Target: DinB family protein, bacterial (the chain shown may be one domain of it): DKWSIHQILIHVTDSEILSTHRLRKVLAEEEPLLLSFNQEAWVDHLGYERLDREQHMLLFQMLRASMLPLLENLTSAQLDRVGQYPDGARFTFKELLEYRVQHVRDHLAQIARVKQAFREDKV
Starting binder, the first parent: RRRRAGDDELKRLVDFFRRLQKAVSELWDILDLDFDGDDDDTRFDAAIDDIFGISEEYLREPHQ

Co-folded model of the target and the binder:
């Protein structure tokens, strides 16, 4: 793993910004065009090491909390609504939401690996 | 109130999202504190295991 825990936390928050936008578009618009992003470019060019970790962790929680009322009122038909990326790939709301969860899980595993490496160096 | 198979899938997904959000919030609280000693590491490991357990339960099909 090449990213610090700080960088991972900032990235997870930035990814949540994009995911919240995509999920809301799919609920609100008919087959909307979804935004992609180059995560390495964001890490490299947004100065992640200078960004406030606590602020971004709070933003992540607020973005997640903002989705709960929408999910509580979701219908089964809305799970099948689709959005499309510029390359033509199409995903349902359900797939986008599941991917969002898996993405956070993968980065938490990454954090755990970084923390374990520090523990091993603390002999 | 009448439910269909799709409604059960929806409920399962929403419950998963809610449970995961709560578990992540607990992990965030741990990461916000300075870690000293074994108690902080133990809490971190437990929180990670909880998140992975919730995720594994969801990703595994209930009828499999």
């Amino acid at each position: 793993d090449k990213w610090s825990i700080h960088q991972i936390l900032i990235h997870v928050t930035d990814s949540e910004i994009l995911s919240t936008h995509r999920l809301r578009k799919v609920l609100a618009e008919e087959e909307p065009l979804l935004l992609s992003f180059n995560q390495e470019a964001w890490v490299d060019h947004l100065g992640y090491e200078r960004l406030d970790r606590e602020q971004h962790m709070l933003l992540f929680q607020m973005l997640r909390a903002s989705m709960l009322p929408l999910l509580e009122n979701l219908t089964s038909a809305q799970l099948d609504r689709v959005g499309q990326y510029p390359d033509g790939a199409r995903f349902t709301f359900k797939e986008l939401l599941e991917y969002r969860v898996q993405h956070v899980r993968d980065h938490l595993a990454q954090i755990a690996r970084v923390k374990q490496a520090f523990r091993e160096d603390k002999v | 109130r009448r439910r269909r198979a799709g409604d059960d899938e929806l409920k399962r997904l929403v419950d998963f999202f809610r449970r995961l959000q709560k578990a992540v919030s607990e992990l965030w609280d741990i990461l916000d504190l300075d870690f000293d000693g074994d108690d902080d590491d133990t809490r971190f490991d437990a929180a990670i295991d909880d998140i992975f357990g919730i995720s594994e339960e969801y990703l595994r099909e209930p009828h499999q």

The structures and the changes in binding described here all come from a structure prediction model's estimate of each interface; none of it is measured.

Problem: Tell me whether G6Y with Q21V affects how the binder binds the target. Both positions are in the binder's helix 1. Gly6 hydrogen-bonds through its backbone to the target's Ser76, and Gln21 lies against the target's Arg64 and Leu68.

Solution: It seems to: binding is predicted to weaken, so the parent stays. The model finds no placement it trusts for this variant, so new contacts can't be read. One possible reason is that tyrosine is far bulkier than glycine, while valine gives up glutamine's polar group beside Arg64. The two effects can't be separated.

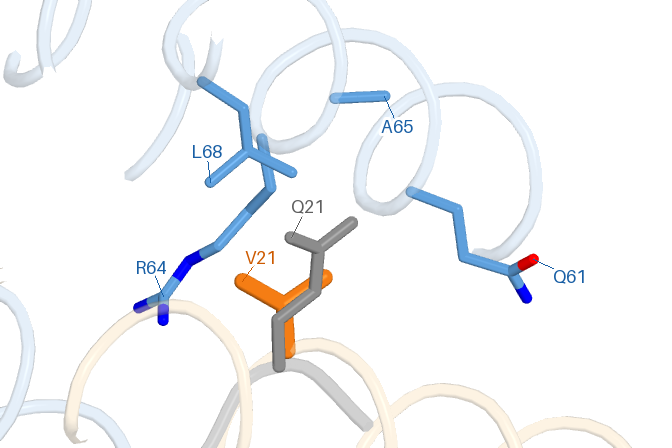
Close-up of Q21V, with the old side chain in gray, the new one in orange and the target's Gln61, Arg64, Ala65 and Leu68 in blue. Here and below, any dashes link polar atoms that lie close in one sampled model; the text follows the consensus of the predictions, so the two can differ.

Problem: Could D45P with S55K weaken the interaction with the target? Both residues are in the binder's helix 2. Asp45 forms a salt bridge with the target's Arg119, and Ser55 rests against the target's Arg105.

Solution: Yes, it likely weakens it, according to the prediction, and the parent is kept. The modelled pose is too uncertain to show what replaces the old contacts. Charge offers a plausible reason: proline cannot pair with Arg119, and lysine brings a positive charge towards Arg105, which is also positive. Proline also tends to disrupt helices.

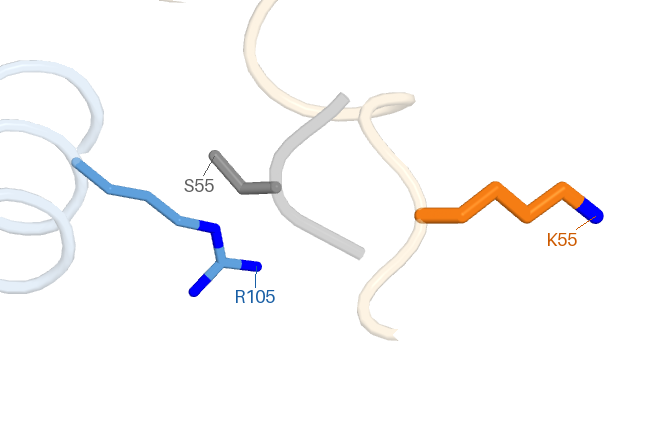
Close-up of S55K, laid onto the earlier design's pose, with the target's Arg105.

Problem: Predict the outcome of L10F with L13F on complex formation with the target. In helix 1, Leu10 nestles among the target's Leu74, Thr75 and Leu79, and Leu13 meets the target's Leu97.

Solution: Complex formation is predicted to be disfavoured, and the parent is unchanged. No reliable pose emerges. Phenylalanine is as greasy as leucine but larger, so size is the likelier difficulty, though the variant doesn't show which of the two replacements matters more.

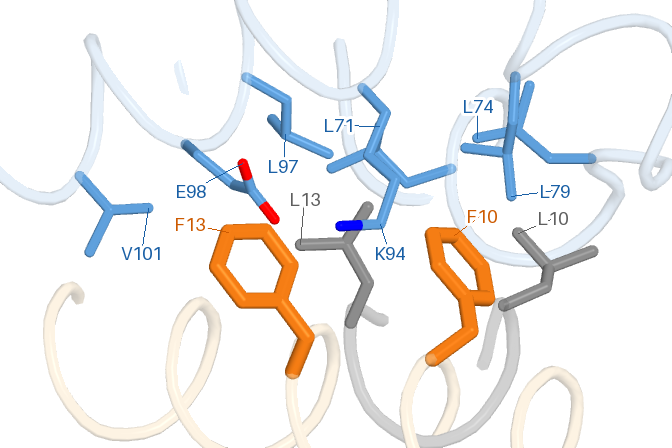
Close-up of L10F and L13F, with the target's Leu71, Leu74, Leu79, Lys94, Leu97, Glu98 and Val101.

Problem: Does the D7E, W28L, F52A variant enhance binding of the binder to the target? Asp7, in helix 1, hydrogen-bonds to the target's Ser76 through both backbone and side chain. Trp28, further along that helix, touches the target's Leu9, Met57, Phe60, Gln61 and Leu108, and its side chain hydrogen-bonds to the backbone of Met57. Phe52, in helix 2, covers the target's Arg105 and Ala109.

Solution: No, it is predicted to reduce binding, and the parent remains in place. The model gives no dependable position for the new side chains. Two large aromatic groups become smaller ones, so lost contact area is a reasonable suspect, but the three replacements come together and the blame can't be divided.

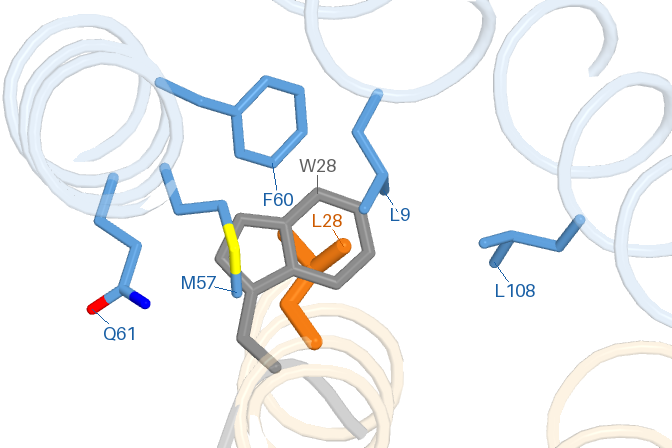
Close-up of W28L, with the target's Leu9, Met57, Phe60, Gln61 and Leu108.

Problem: What's the likely effect of D41S? Asp41 sits in the loop between the binder's helices, where it forms salt bridges with the target's Lys115 and Arg119 and lies against Arg119.

Solution: Likely no real change in predicted binding, so the parent is not replaced. Ser41 still touches Arg119, but both salt bridges are gone. Perhaps these charge pairs add little because water competes for the same charges.

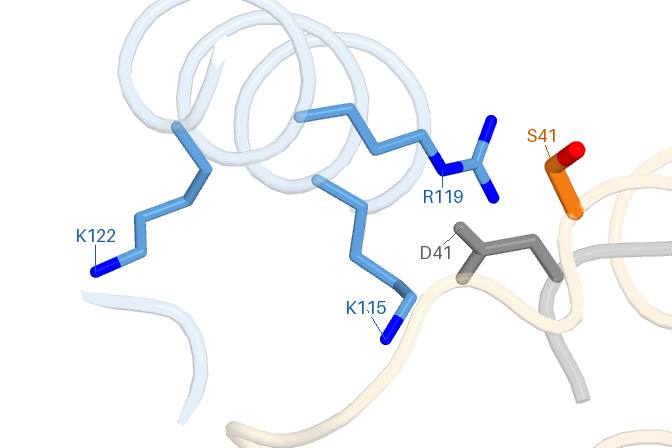
Close-up of D41S, with the target's Lys115, Arg119 and Lys122.

Problem: Assess whether D7E with F17Y damages binding to the target. Asp7 hydrogen-bonds to the target's Ser76 through backbone and side chain. Phe17, also in helix 1, is surrounded by the target's Arg64, Leu68, Leu71 and Leu97.

Solution: It doesn't; predicted binding is stable, and the parent carries on. Glu7 keeps only the backbone hydrogen bond to Ser76. Tyr17 keeps all of phenylalanine's neighbours, adds Met67, and hydrogen-bonds to the backbone of Arg64. Tyrosine is still aromatic, which probably explains why the greasy contacts survive.

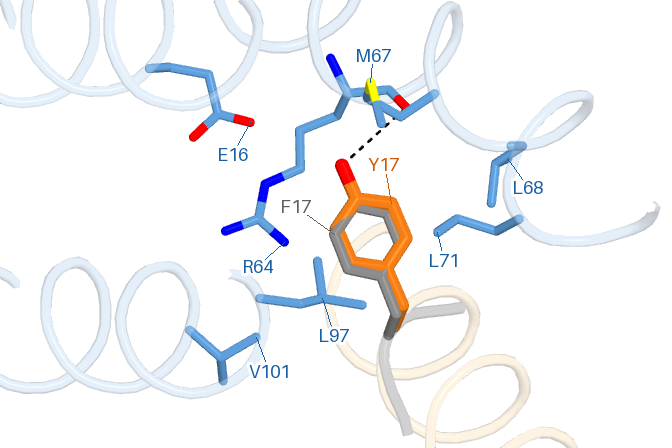
Close-up of F17Y, with the target's Glu16, Arg64, Met67, Leu68, Leu71, Leu97 and Val101.

Problem: Tell me whether L13D with E56F affects how the binder binds the target. Leu13, in helix 1, meets the target's Leu97. Glu56, in helix 2, forms a salt bridge with the target's Arg105.

Solution: It seems to: binding is predicted to weaken, and the parent stands. The model can't settle on a pose. The likely trouble is mismatched chemistry, with a negative charge facing a leucine and a greasy ring taking the place of Arg105's charge partner. Either replacement could be responsible.

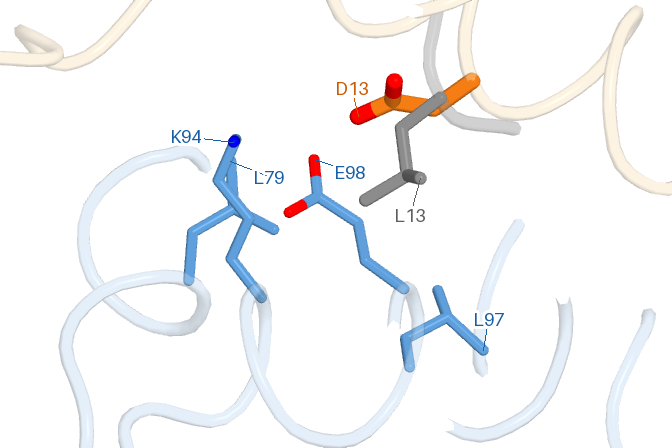
Close-up of L13D, laid onto the earlier design's pose, with the target's Leu79, Lys94, Leu97 and Glu98.

Problem: Could S55H weaken the interaction with the target? Ser55, in helix 2, has one neighbour on the target, Arg105.

Solution: Unlikely; it should strengthen it, and by a large margin in the prediction. This variant becomes the parent. His55 reaches the target's Val101, Gln102 and Arg105 and hydrogen-bonds to Arg105, while the binder's Glu56 now also lies against Arg105. With only one replacement, the gain belongs to histidine, probably because its larger, polar ring covers more of the surface than serine can.

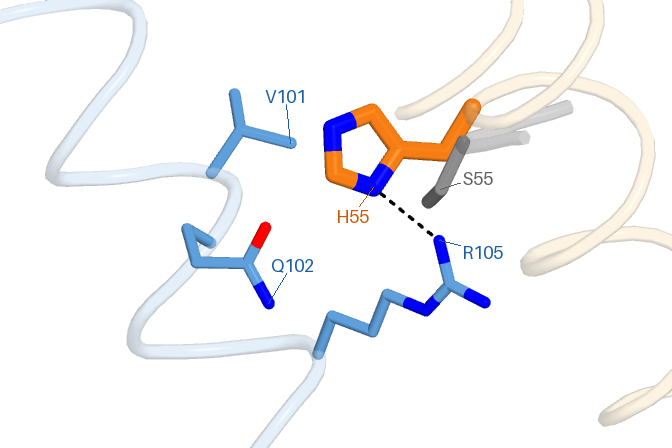
Close-up of S55H, with the target's Val101, Gln102 and Arg105.

Problem: Predict the outcome of L13A, F35M and F52Y on complex formation with the target. Leu13 meets the target's Leu97, Phe35 in the loop sits among the target's Ile5, His6 and Arg53, and Phe52 in helix 2 covers the target's Arg105 and Ala109.

Solution: Complex formation is predicted to be strongly disfavoured, and the parent is retained. The pose is unreliable, so the contacts cannot explain why. Alanine fills less space than leucine, and methionine lacks phenylalanine's ring; either may contribute, as may tyrosine's added polarity.

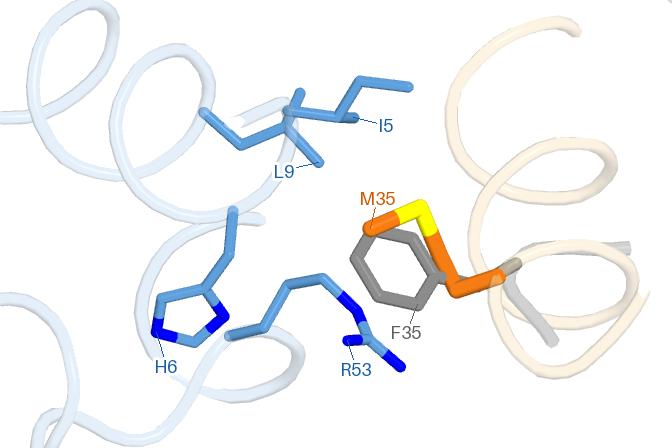
Close-up of F35M, with the target's Ile5, His6, Leu9 and Arg53.

Problem: Does the I51H, F52Y variant enhance binding of the binder to the target? These neighbours are in helix 2: Ile51 touches the target's Leu108, and Phe52 covers the target's Arg105 and Ala109.

Solution: No, it is predicted to reduce binding sharply, and the parent holds its place. Again the model offers no pose worth reading. Both replacements add polarity to greasy positions, which is a fair guess at the cause, although their shares are unknown.

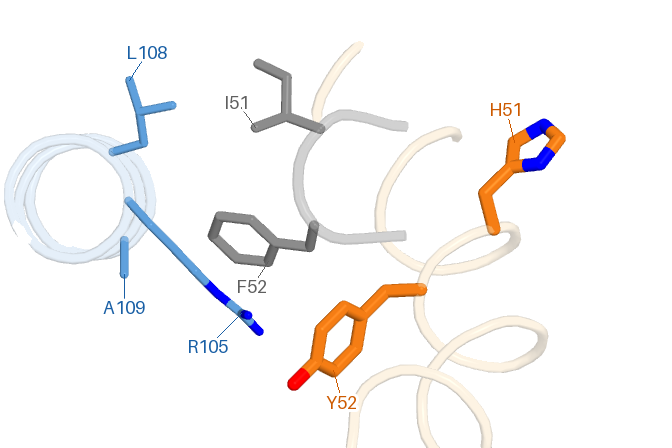
Close-up of I51H and F52Y, laid onto the earlier design's pose, with the target's Arg105, Leu108 and Ala109.

Problem: What's the likely effect of F16L, D41F and F52Y together? Phe16 in helix 1 touches the target's Val101, Asp41 in the loop has salt bridges to the target's Lys115 and Arg119, and Phe52 covers the target's Arg105 and Ala109.

Solution: Likely a large loss in predicted binding, so the parent is unchanged. Leu16 still meets Val101. Phe41 touches Lys115 and Arg119 without pairing with their charges. Tyr52 stays by Arg105 and hydrogen-bonds to the backbone of Ala109. Elsewhere, the binder's Trp28 loses its hydrogen bond to the backbone of Met57. A greasy ring among positive charges may be part of the problem, but the contacts don't account for so large a loss.

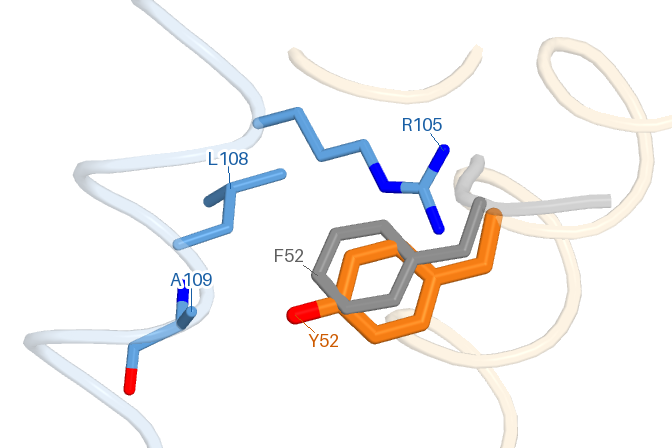
Close-up of F52Y, with the target's Arg105, Leu108 and Ala109.

Problem: Assess whether V24M with F52D damages binding to the target. Val24, in the middle of helix 1, touches the target's Phe60, and Phe52 covers the target's Arg105 and Ala109.

Solution: It does; predicted binding suffers, and the parent is kept. Met24 actually gains neighbours, adding the target's Val104 and Leu108 to Phe60. Asp52 forms a salt bridge with Arg105 but leaves Ala109. Perhaps the new charge pair doesn't repay the loss of a large greasy ring, though the pairing of edits leaves this unproven.

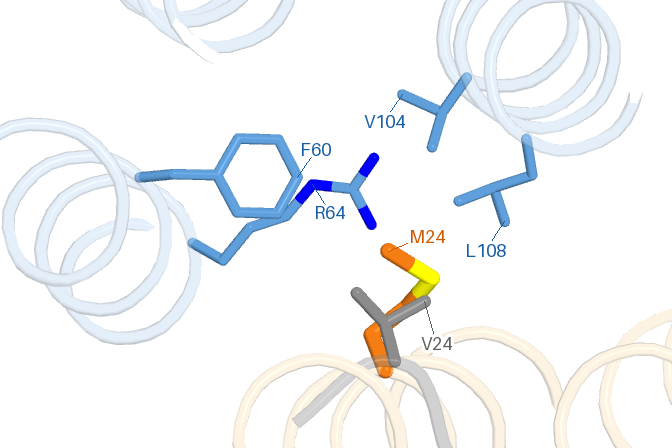
Close-up of V24M, with the target's Phe60, Arg64, Val104 and Leu108.

Problem: Tell me whether I48S affects how the binder binds the target. Ile48, in helix 2, rests on the target's Leu108.

Solution: It seems to: binding is predicted to weaken, and the parent continues. Ser48 hardly reaches Leu108. The binder's Phe44 moves into contact with that leucine, but hydrogen bonds from Asp7 to Ser76 and from Trp28 to Met57 disappear. This is a lone replacement, so the loss traces to it, probably because serine is small and polar where the target offers a greasy side chain.

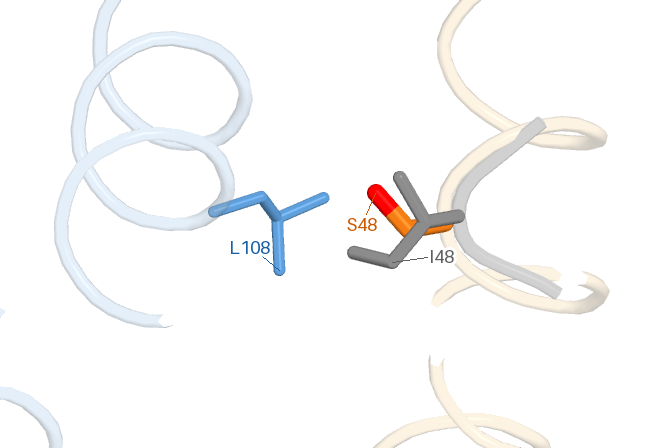
Close-up of I48S, with the target's Leu108.

Problem: Could L20N with L27A weaken the interaction with the target? Both leucines are in helix 1; Leu20 touches the target's Val101 and Leu27 the target's Leu108.

Solution: Unlikely; it should strengthen it, by prediction, and this variant becomes the parent. Asn20 keeps Val101 and adds a hydrogen bond to Arg64, while Ala27 has almost no contact with Leu108. The binder's Gln21 also hydrogen-bonds to Arg64 now. Asparagine's polar group beside a charged arginine may help, but the two replacements share the credit.

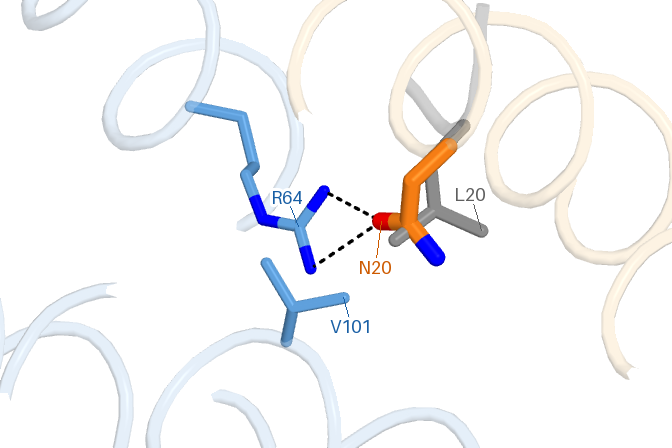
Close-up of L20N, with the target's Arg64 and Val101.

Problem: Predict the outcome of N20Y on complex formation with the target. Asn20 now hydrogen-bonds to the target's Arg64 and touches Val101.

Solution: It is predicted to leave complex formation essentially unaffected, so the parent stays. Tyr20 keeps Val101 and hydrogen-bonds to its backbone instead of to Arg64. Asp7 loses its hydrogen bonds to Ser76. Tyrosine is both polar and aromatic, so one set of contacts may simply offset another.

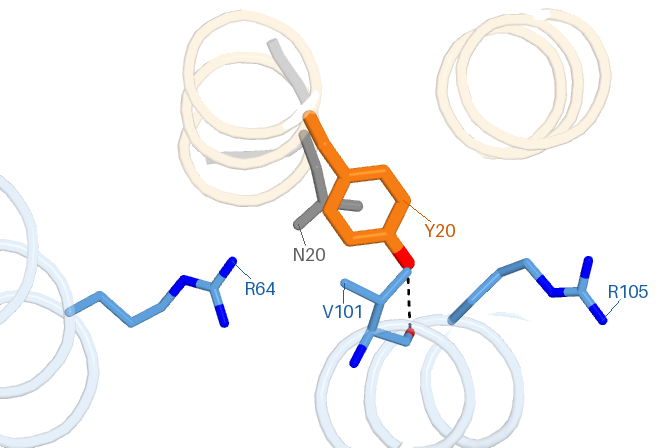
Close-up of N20Y, with the target's Arg64, Val101 and Arg105.

Problem: Does the G6K, Q21M, S25D variant enhance binding of the binder to the target? All three positions are in helix 1. Gly6 hydrogen-bonds through its backbone to the target's Ser76, Gln21 touches and hydrogen-bonds to Arg64, and Ser25 hydrogen-bonds to Gln61.

Solution: Yes, it is predicted to enhance binding, and this variant becomes the parent. Lys6 keeps the backbone bond and adds a salt bridge with the target's Asp80. Met21 swaps its hydrogen bond for contact with Arg64, Ala65 and Leu68. Asp25 still bonds to Gln61 and now lies against it. Opposite charges at Asp80 and a greasier side chain near Leu68 both look helpful, but the replacements aren't separated.

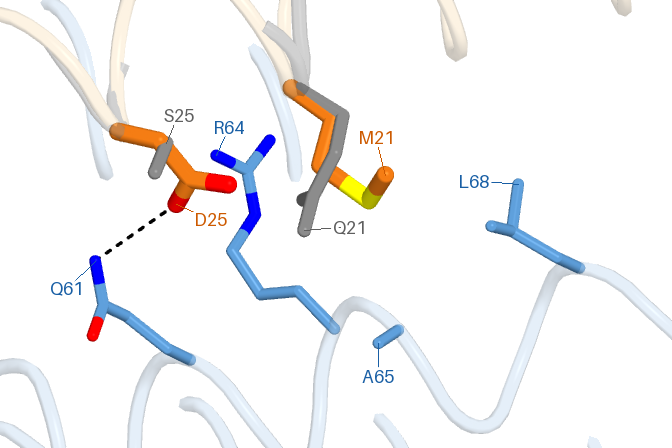
Close-up of Q21M and S25D, with the target's Gln61, Arg64, Ala65 and Leu68.

Problem: What's the likely effect of D7E, D32F and I48V? Asp7 hydrogen-bonds to the target's Ser76. Asp32, late in helix 1, has a salt bridge with the target's Arg53, sits near the like-charged Glu54 and touches Met57. Ile48 in helix 2 rests on Leu108.

Solution: Likely no real change in predicted binding, and the parent remains. Glu7 nearly loses touch with Ser76. Phe32 gives up the salt bridge but lies against Glu54, Met57 and Leu58, and Val48 meets Leu108 and Ala109. Greasy contact may offset the lost charge pair, and valine stays greasy as isoleucine was.

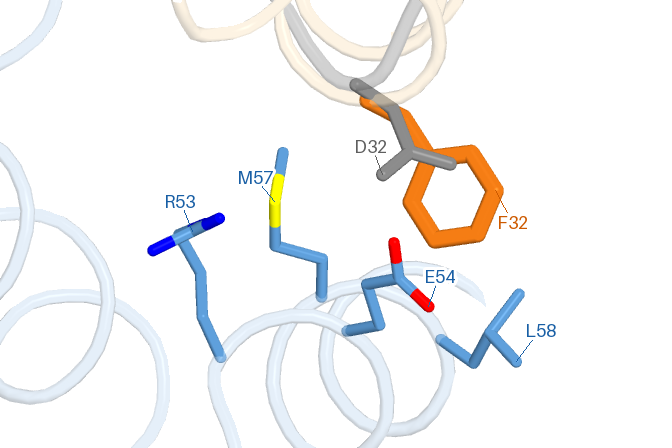
Close-up of D32F, with the target's Arg53, Glu54, Met57 and Leu58.

Problem: Assess whether L13F with L31N damages binding to the target. Leu13 touches the target's Lys94 and Leu97, and Leu31, near the end of helix 1, touches Ile111.

Solution: It does; predicted binding suffers badly, and the parent is kept. No trustworthy pose is available. Phenylalanine may be too large beside Leu97, and asparagine puts a polar group against a greasy isoleucine, but either could be the main cause.

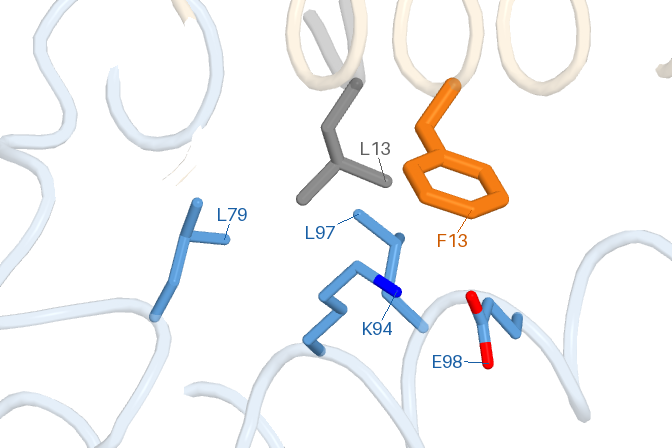
Close-up of L13F, with the target's Leu79, Lys94, Leu97 and Glu98.

The best design overall is the last parent, which carries S55H, L20N, L27A, G6K, Q21M and S25D and is predicted to bind far better than the start: RRRRAKDDELKRLVDFFRRNMKAVDEAWDILDLDFDGDDDDTRFDAAIDDIFGIHEEYLREPHQ

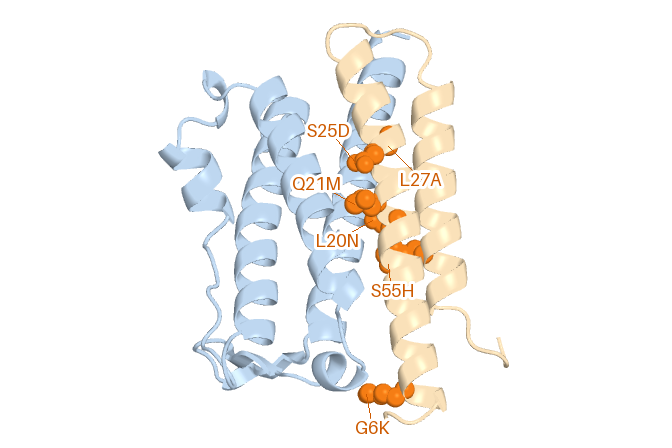
The whole final complex, with the target in pale blue, the binder in pale orange and the side chains that differ from the start as orange spheres.

What does this target want from a binder? The predictions favor a greasy core from both helices. Position 48 needs a greasy side chain against the target's Leu108: serine alone costs binding, while valine is tolerated in company. Leucine looks best kept at 13, since phenylalanine, aspartate and alanine all appear in losing variants, and phenylalanine at 52, where alanine, tyrosine and aspartate do too. Those losses always involve other replacements, as do the ones that suggest keeping Trp28 and Phe35.

Around the target's Arg105, histidine at 55 is the clearest single gain; lysine there, tested with a proline elsewhere, fares poorly. Position 20 accepts asparagine or tyrosine beside Val101. Lysine at 6, near Asp80, methionine at 21 and aspartate at 25 are favored as a set. Salt bridges at the edge seem less vital: Asp41 can become serine with little predicted change. Avoid polar groups against the greasy core, and don't assume that a new hydrogen bond or salt bridge will repay a lost greasy contact. Whether any of these designs truly binds remains unknown.